The binder, an antibody Fv, covered a mostly helical face of its target and an adjoining loop, a surface mixing aromatic, aliphatic and charged side chains. The target was a nitrile hydratase beta subunit-like N-terminal domain-containing protein from Alphaproteobacteria. All structures and binding outcomes described here were computed, not measured.

Target sequence: MKPGDEPPFREPWEAHAFAMTVKLHEAGHFTWPEWAAVLSEEIAEAQKRGDPDLGTTYYHHWLRALERMVKEKGLVLPGELA

Starting design: VH: QVQLVQSGAEVKKPGSSVKVSCKASGGTFSLYLISWVRQAPGQGLEWMGWILPGLGNPNYAQKFQGRVIITADESSNTAYMELNSLKSEDTAVYYCAKSSFPLGEDSGFDSIQYSDIWGQGTMVTVSS VL: DIVLTQTPLSLPVSLGDQASISCRSSQSLVNYYGNIQLHWYLQKPGQSPKLLIYKASNRASGVPDRFSGSGSGTDFTLKISRVEAEDLGVYFCSQNVQFPLVTFGAGTKLELK

Predicted structure:
């Protein structure tokens, strides 16, 4: 999964979620193949629940994938601290 | 608590440039969304652009495209706004501001209430 | 090119009054997701602006419940149920429906009679 293949950001929180993922990757917490696998699983699970996969939910799946990765790696997200 | 502290007031001649700094204390600077907004005396607010320091790609209002350069230095937790080819109409208070935005309504993260923090403002006076 | 028109430009009040401020947009502020992208700020005298209401009706952290926002599409209203001295200042609406672009209204000054 590469920057530039994703849908455009429509709201600020999407840019934040994307930036956080990039920074965690740059810090060595996961590889892009690991990220792609987790994201693909979230999208596939959403499709099983009836998500039509029209792109309007892409960053919600991104955010769920980020949450899962953070939990699996035992990380603390920076943005919750002032 | 996060604070944004801006550089001091400046007096400039037409045709010159100004570079205003905005230093963040606390929080994780690389993930801030930093906006620059100006306010001419007695006037309203005018958005100039923004940067997300971790991504490094600024966005500019069309009016300022070609004259403004917004940058960020992650090592010093400082954002910068440089405005070139100054005119008397550029006399204003220049603000930096950051937004803390909740990670979606449906996220599994503890919600961070949407809030913003503004710097104290930097008066830039352009006079001959 | 989205223009926000605020009315009134000046609103004289007595403390304890109800106040109502209007913001009208030249275009719909409903974005691709169906979310309204209209926000309200207060700038007290000598201070930086501060966010009050985001996405038309949501109070920012620490904003008292006497502030409420409403509206749809192109017409928005900020209400203060009982004006207090700390509420005086200039109120701005803003929009970012075409993220990342932002525009502001001209402001409404809430001041004592």
């Amino acid at each position: 999964m590469k920057p530039g293949d994703e849908p455009p950001f429509r709201e600020p929180w999407e840019a934040h979620a994307f930036a956080m993922t990039v920074k965690l990757h740059e810090a060595g917490h996961f590889t892009w193949p690991e990220w792609a696998a987790v994201l693909s699983e979230e999208i596939a699970e959403a499709q099983k629940r009836g998500d039509p996969d029209l792109g309007t939910t892409y960053y919600h799946h991104w955010l769920r994938a980020l949450e899962r990765m953070v939990k699996e790696k035992g990380l603390v997200l920076p943005g919750e601290l002032a | 608590q996060v604070q944004l502290v801006q550089s001091g007031a400046e007096v400039k001649k037409p045709g010159s440039s100004v570079k205003v700094s905005c230093k963040a204390s606390g929080g994780t600077f690389s993930l801030y969304l930093i906006s620059w907004v100006r306010q001419a005396p007695g006037q309203g607010l005018e958005w100039m652009g923004w940067i997300l320091p971790g991504l490094g790609n600024p966005n500019y209002a069309q009016k300022f495209q070609g004259r403004v350069i917004i940058t960020a230095d992650e090592s010093s937790n400082t954002a910068y706004m440089e405005l070139n080819s100054l005119k008397s109409e550029d006399t204003a208070v220049y603000y930096c501001a950051k937004s803390s935005f909740p990670l979606g309504e449906d996220s599994g993260f503890d919600s961070i209430q949407y809030s913003d923090i503004w710097g104290q403002g930097t008066m830039v006076t352009v006079s001959s | 090119d989205i223009v926000l028109t605020q009315t009134p430009l000046s609103l004289p009040v007595s403390l304890g009054d109800q106040a109502s401020i209007s913001c009208r947009s030249s275009q719909s502020l409903v974005n691709y997701y169906g979310n309204i992208q209209l926000h309200w700020y207060l700038q007290k005298p000598g201070q930086s602006p501060k966010l009050l209401i985001y996405k038309a009706s949501n109070r920012a952290s620490g904003v008292p419940d006497r502030f409420s926002g409403s509206g749809s599409g192109t017409d928005f209203t900020l209400k203060i149920s009982r004006v207090e001295a700390e509420d005086l200042g200039v109120y701005f609406c803003s929009q970012n429906v075409q993220f990342p672009l932002v525009t502001f209204g001209a402001g409404t000054k809430l001041e004592l009679k």

H: and L: mark the binder's heavy and light chains, each numbered sequentially rather than by an antibody scheme. Residues without a prefix belong to the target. Each mutant was made from the current lead and compared with it.

The first mutant, H:G104K, H:G108N and L:Y33N, gave a predicted loss. In the starting design, L:Y33 in CDR-L1 lay against R10, E11, E14 and T56 and hydrogen-bonded to E14. In CDR-H3, the backbone of H:G108 bonded to E67, while H:G104 had no stable partner. The mutant could not be placed reliably, so its contacts were unknown.

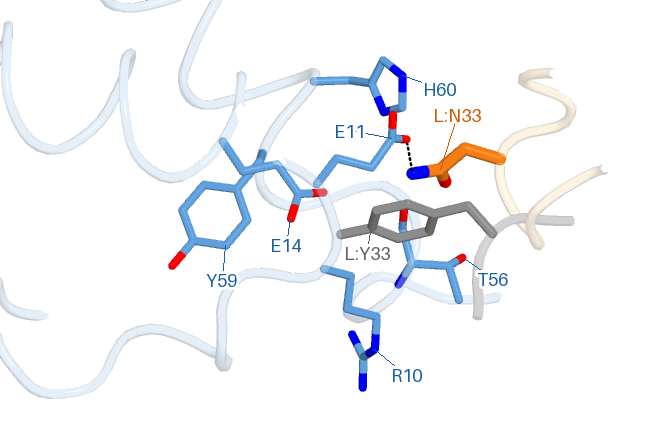
L:Y33N near R10, E11, E14 and T56, with the old side chain gray, the new one orange and target residues blue. In every panel, a dashed line is a polar contact in that particular model; the text counts only contacts that most of the models share.

A large predicted loss followed H:S30N, H:G104A and L:Y33R. H:S30 in CDR-H1 had rested on K23. Again no dependable pose emerged, though an arginine at L:33 might have been repelled by R10.

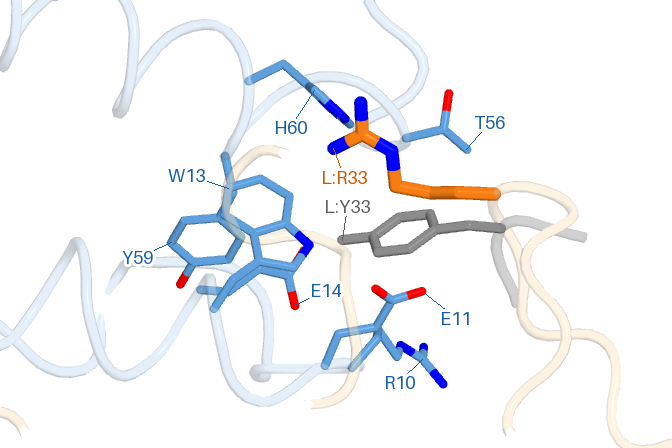
L:Y33R laid onto the earlier pose, near R10, E11, E14 and T56.

H:G54A, H:S99K and H:L103Y produced a predicted gain and became the current lead. At H:103 in CDR-H3, leucine had reached only L63, whereas tyrosine also covered W13, A17 and M20. The broad ring plausibly filled this largely nonpolar patch better. The methyl group added at H:54 in CDR-H2 turned a glancing contact with K23 into packing, while H:K99 found no stable partner. The edits' separate shares were unknown.

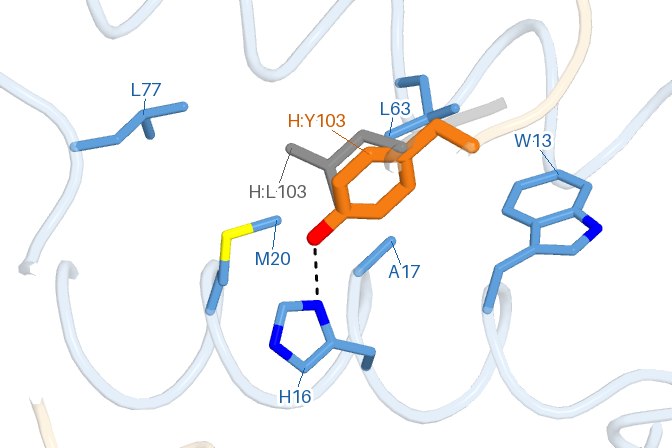
H:L103Y among W13, A17, M20 and L63.

With H:D106K, H:G108N and H:F109S, predicted binding was essentially unchanged, and the current lead stayed. H:F109 had packed against L63, L66, E67 and L77. Serine kept L63 and hydrogen-bonded to H60 and R64, so polar contacts may have offset the missing ring. The other edited CDR-H3 positions made little contact before or after.

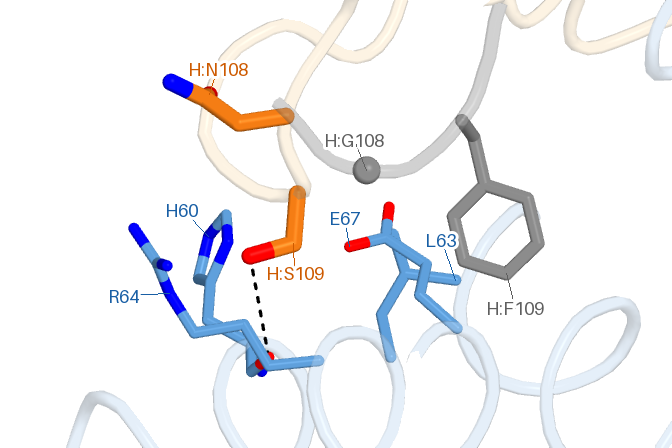
H:F109S and H:G108N near H60, L63, R64 and E67, with the old binder laid onto the new pose.

The combination H:L31F, H:K98I and H:G104N led to a predicted loss. Phenylalanine at H:31 in CDR-H1 retained the leucine's contacts with A19, M20, K23 and P78 and added packing on H16. However, isoleucine at H:98 could not keep the salt bridge to E80, and H:N104 lost the glycine's faint contacts with W13, H60 and L63. Every replacement of H:G104 had come in a losing mutant, hinting that the loop needed glycine's small size or flexibility there.

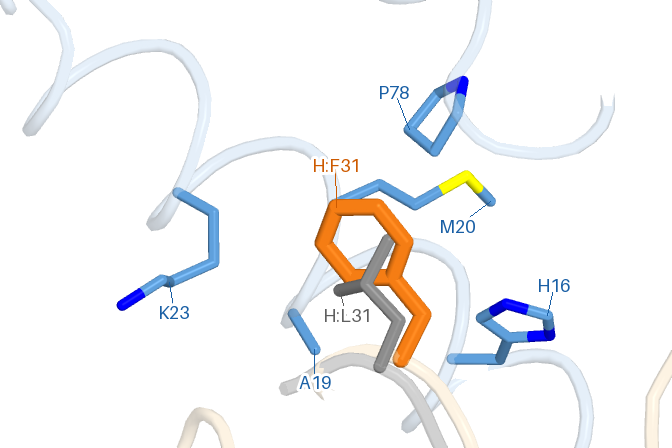
H:L31F beside H16, A19, M20, K23 and P78.

H:G27M, L:Y33F and L:N35D also came out as a predicted loss. The binder shifted, and L:F33, lacking the hydroxyl to bond with E14, sat against W13 and L63 instead. L:N35 and L:N31 had both hydrogen-bonded to E11, and both bonds disappeared, perhaps because the new aspartate repelled that glutamate. H:27 stayed out of steady contact.

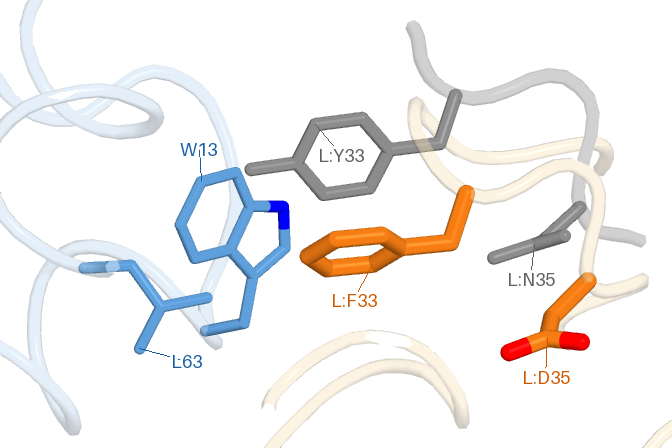
L:Y33F and L:N35D with W13 and L63, the old binder laid onto the new pose.

The mutant carrying H:L33P, H:L52G and H:I112P showed a predicted loss. Glycine at H:52 in CDR-H2 gave up the leucine's packing on A15 and A19, small residues that leave room for a larger nonpolar partner. H:33 moved from P12 to H16, and H:112 lost A82. The pose shifted too, possibly because the prolines constrained the loops.

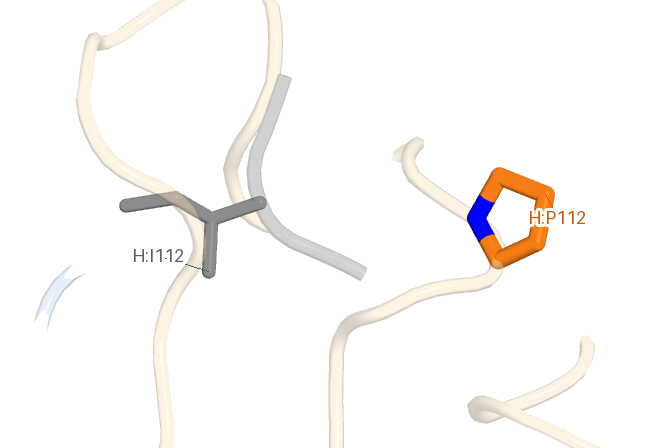
H:I112P, with the old binder laid onto the new pose and no target residue close enough to draw.

For H:T28I, H:L31W and H:S100Y, the result was a predicted loss. H:I28 still touched P78, and H:Y100 gained packing on H16 and L81. Tryptophan at H:31 covered the same residues as leucine but lost the backbone hydrogen bond to H16. The extra bulk may have fitted poorly, although the contacts gave no clear explanation.

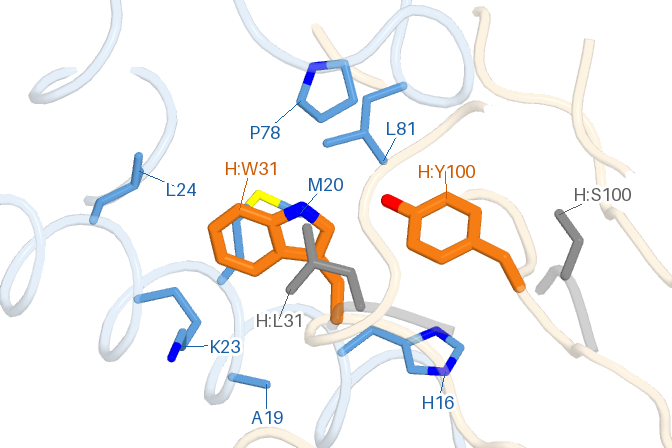
H:L31W and H:S100Y near H16, A19, M20, K23, P78 and L81.

H:T28S, H:A54G and L:N96H brought a predicted loss. Each heavy-chain edit removed a methyl group, and with it the packing of H:28 on P78 and of H:54 on K23. L:96 in CDR-L3 only grazed P12 in either form, so the lost nonpolar contacts seemed the likelier cause.

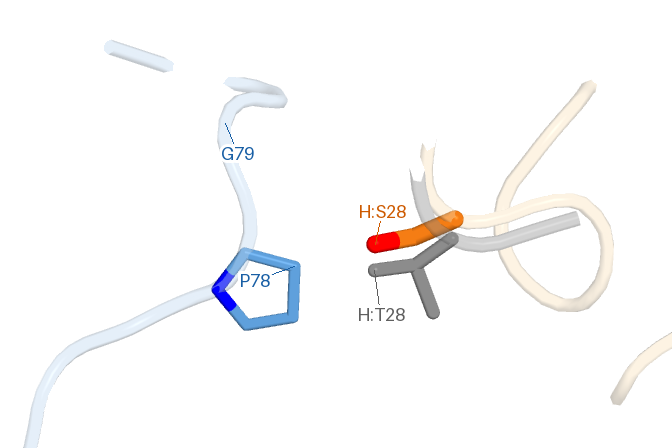
H:T28S beside P78 and G79.

Together, H:L52A, L:Y32R and L:Q37L caused a large predicted loss. No reliable pose was found. The edits shortened the side chain covering A15 and A19, put a positive charge where L:Y32 had leaned on R10, and removed the amide through which L:Q37 bonded to E11. Any of these could have mattered.

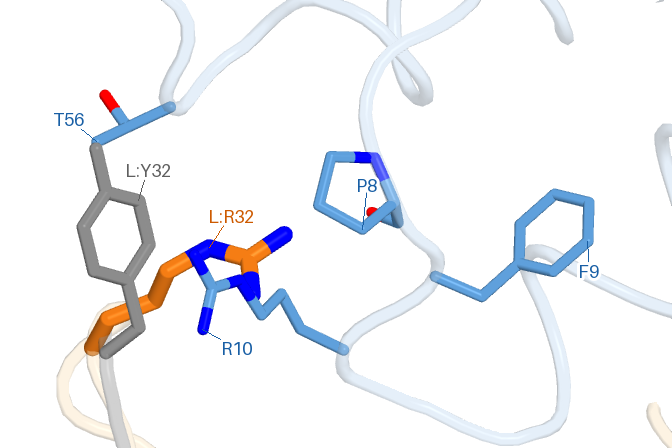
L:Y32R laid onto the earlier pose, near F9, R10 and T56.

H:L33I, H:Y103R and L:Y33N likewise gave a large predicted loss. The complex was too uncertain for contacts to be read. Arginine seemed a poor match for the W13, M20 and L63 patch, but the mutant also shortened L:33 and altered the side chain resting on P12.

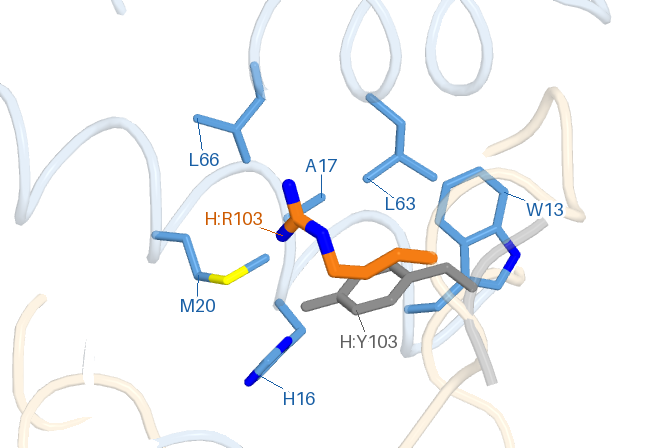
H:Y103R laid onto the earlier pose, among W13, H16, M20 and L63.

A predicted loss came with H:F101K, H:I112F and L:Y32T. H:F101 in CDR-H3 had packed on P12 and W13, whereas lysine merely brushed W13, H16 and A82, suggesting that the site preferred an uncharged partner. H:F112 reached G79, E80 and L81, and L:T32 exchanged packing on R10 for a hydrogen bond, apparently without making up the difference.

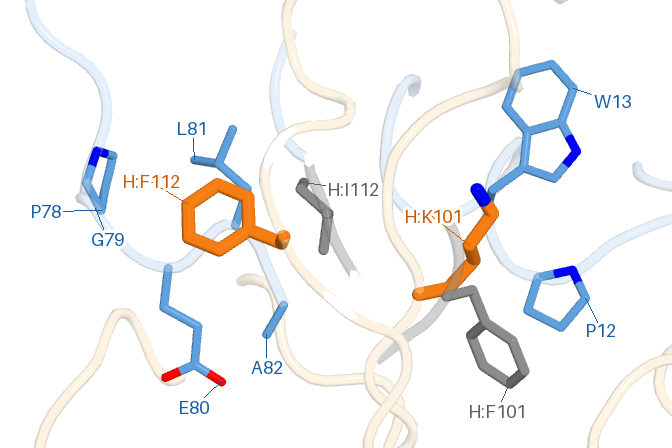
H:I112F and H:F101K near P12, W13, G79, E80 and L81.

H:F101I, H:P102K and L:N96H yielded a predicted gain, and this mutant took over as the current lead. Isoleucine kept H:101 on P12 and W13 and extended it to H16, suggesting that nonpolar character counted for more than a ring. Neither H:K102 nor L:H96 held a steady contact. H:Y103 gained a hydrogen bond to the W13 backbone, perhaps because removing the neighboring proline let the loop settle differently.

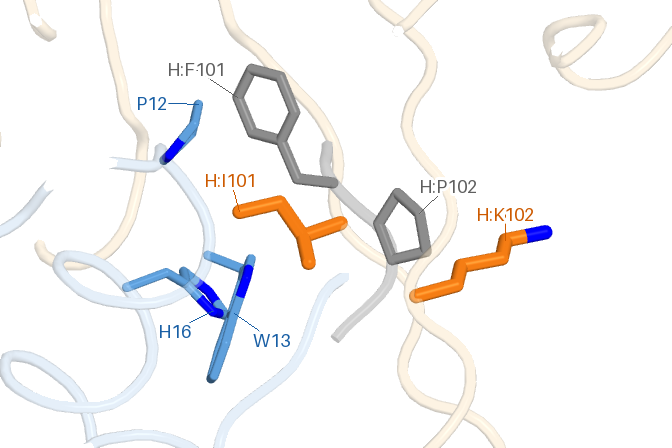
H:F101I and H:P102K near P12, W13 and H16.

The edits H:Y103F, L:N31D and L:Y32W resulted in a large predicted loss. Without its hydroxyl, H:103 lost hydrogen bonds to H16 and the W13 backbone, and it no longer packed on H16 or M20. L:D31 put a negative charge beside E11 in place of a hydrogen bond. L:W32 kept R10 and T56 but dropped the tyrosine's bond to the L54 backbone. All were plausible costs.

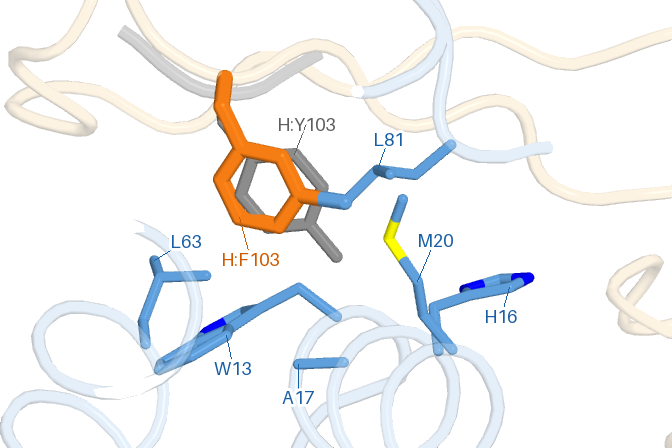
H:Y103F among W13, H16, M20, L63 and L81.

H:G27R, H:T28H and H:L31D, all in CDR-H1, amounted to a large predicted loss. Aspartate at H:31 gave up the leucine's packing on A19, M20, K23 and P78, leaving only faint contacts. A short, charged side chain probably suited this largely nonpolar surface badly. The other edited positions hardly engaged the target in either form.

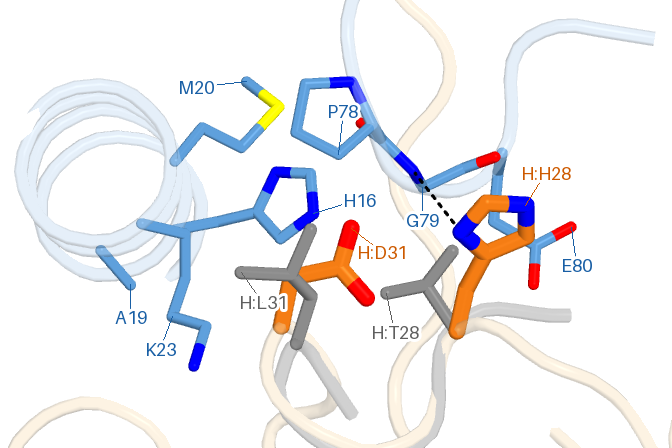
H:L31D and H:T28H near A19, M20, K23 and P78.

Combining H:L33G, H:F109G and L:Y33D gave a predicted gain and a new current lead. L:D33 let go of E11 and E14 but stayed on R10 and T56 and formed a salt bridge with R10, which the asparagine, arginine and phenylalanine tried earlier could not supply. The glycines surrendered packing on P12 and H16 at H:33, and on L63, E67 and L77 at H:109. Meanwhile, the H:G108 backbone bonded to H60 and E67, and H:Y114 to E11, so trimming may have let CDR-H3 sit closer. The salt bridge from H:K98 to E80 was lost.

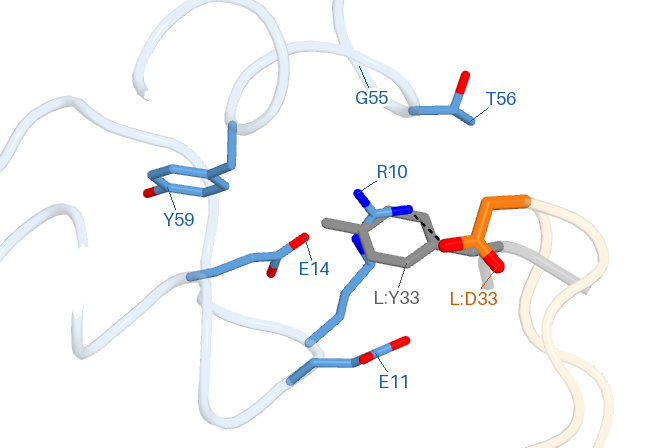
L:Y33D near R10, E11, E14 and T56.

H:L55F, L:Y32K and L:F99A led to a large predicted loss. The mutant had no trustworthy pose. L:F99 in CDR-L3 had spanned F9 through P12 and A15, far more than alanine could cover. The other edits enlarged a side chain lying against F9, F18 and A19 and placed a positive charge near R10, so the cause remained open.

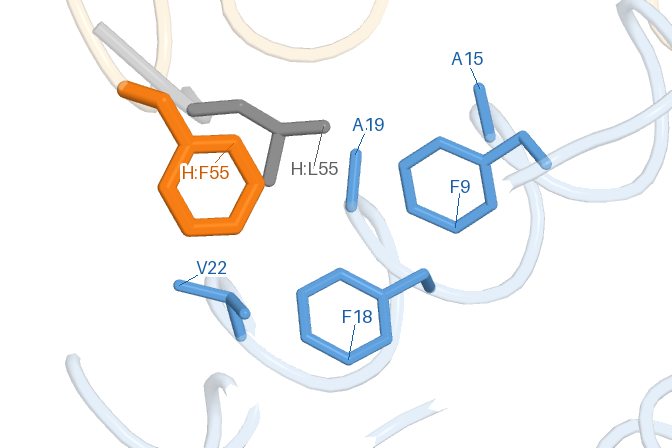
H:L55F laid onto the earlier pose, near F9, F18, A19 and V22.

Restoring starting residues through H:A54G, H:Y103L and L:D33Y produced a large predicted loss. H:L103 packed only on L81, abandoning the tyrosine's patch and hydrogen bonds, and H:G54 barely reached K23. L:Y33 regained E11 and E14 but could not form the R10 salt bridge. This supported the reverted residues as a group without separating their contributions.

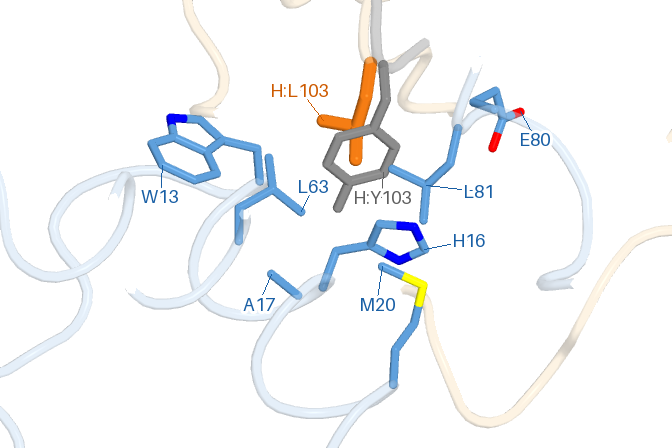
H:Y103L near W13, H16, M20, L63 and L81.

The best design overall carried H:L33G, H:G54A, H:S99K, H:F101I, H:P102K, H:L103Y, H:F109G, L:Y33D and L:N96H. It showed a large predicted gain over the start, with a confidently modelled interface.

Final design: VH: QVQLVQSGAEVKKPGSSVKVSCKASGGTFSLYGISWVRQAPGQGLEWMGWILPALGNPNYAQKFQGRVIITADESSNTAYMELNSLKSEDTAVYYCAKKSIKYGEDSGGDSIQYSDIWGQGTMVTVSS VL: DIVLTQTPLSLPVSLGDQASISCRSSQSLVNYDGNIQLHWYLQKPGQSPKLLIYKASNRASGVPDRFSGSGSGTDFTLKISRVEAEDLGVYFCSQHVQFPLVTFGAGTKLELK

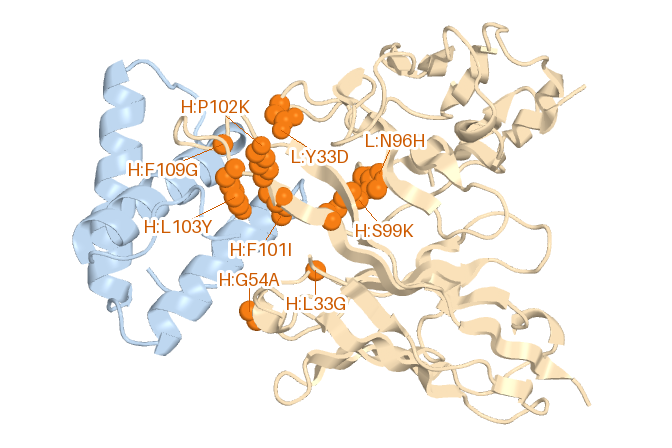
The whole final complex, with the target pale blue, the binder pale orange and side chains that differ from the start as orange spheres.

Because edits always came in groups, the preferences at individual positions remained inferences. The predictions favored tyrosine at H:103, with its ring on W13, M20 and L63 and hydrogen bonds to H16 and the W13 backbone. Along the same helix, they favored moderately sized nonpolar side chains: isoleucine at H:101 for P12 and W13, and leucines at H:31, H:52 and H:55 for the surface around A15, F18, A19 and M20. K23 was met by alanine at H:54 and a salt bridge from framework residue H:E74. Glycine suited H:104 and H:108, and large side chains appeared dispensable at H:33 and H:109.

At the target's loop, the predictions favored aspartate at L:33 for R10, tyrosine at L:32 against T56, and phenylalanine at L:99 across F9 to P12. E11 was paired with L:K55 and the hydrogen-bond donors L:Q37 and H:Y114. The changes to avoid were positive charge at L:32 or L:33, negative charge at L:31 or L:35 beside E11, charged residues at H:31, H:101 or H:103, larger rings at H:31, and shortening H:L52 or L:F99.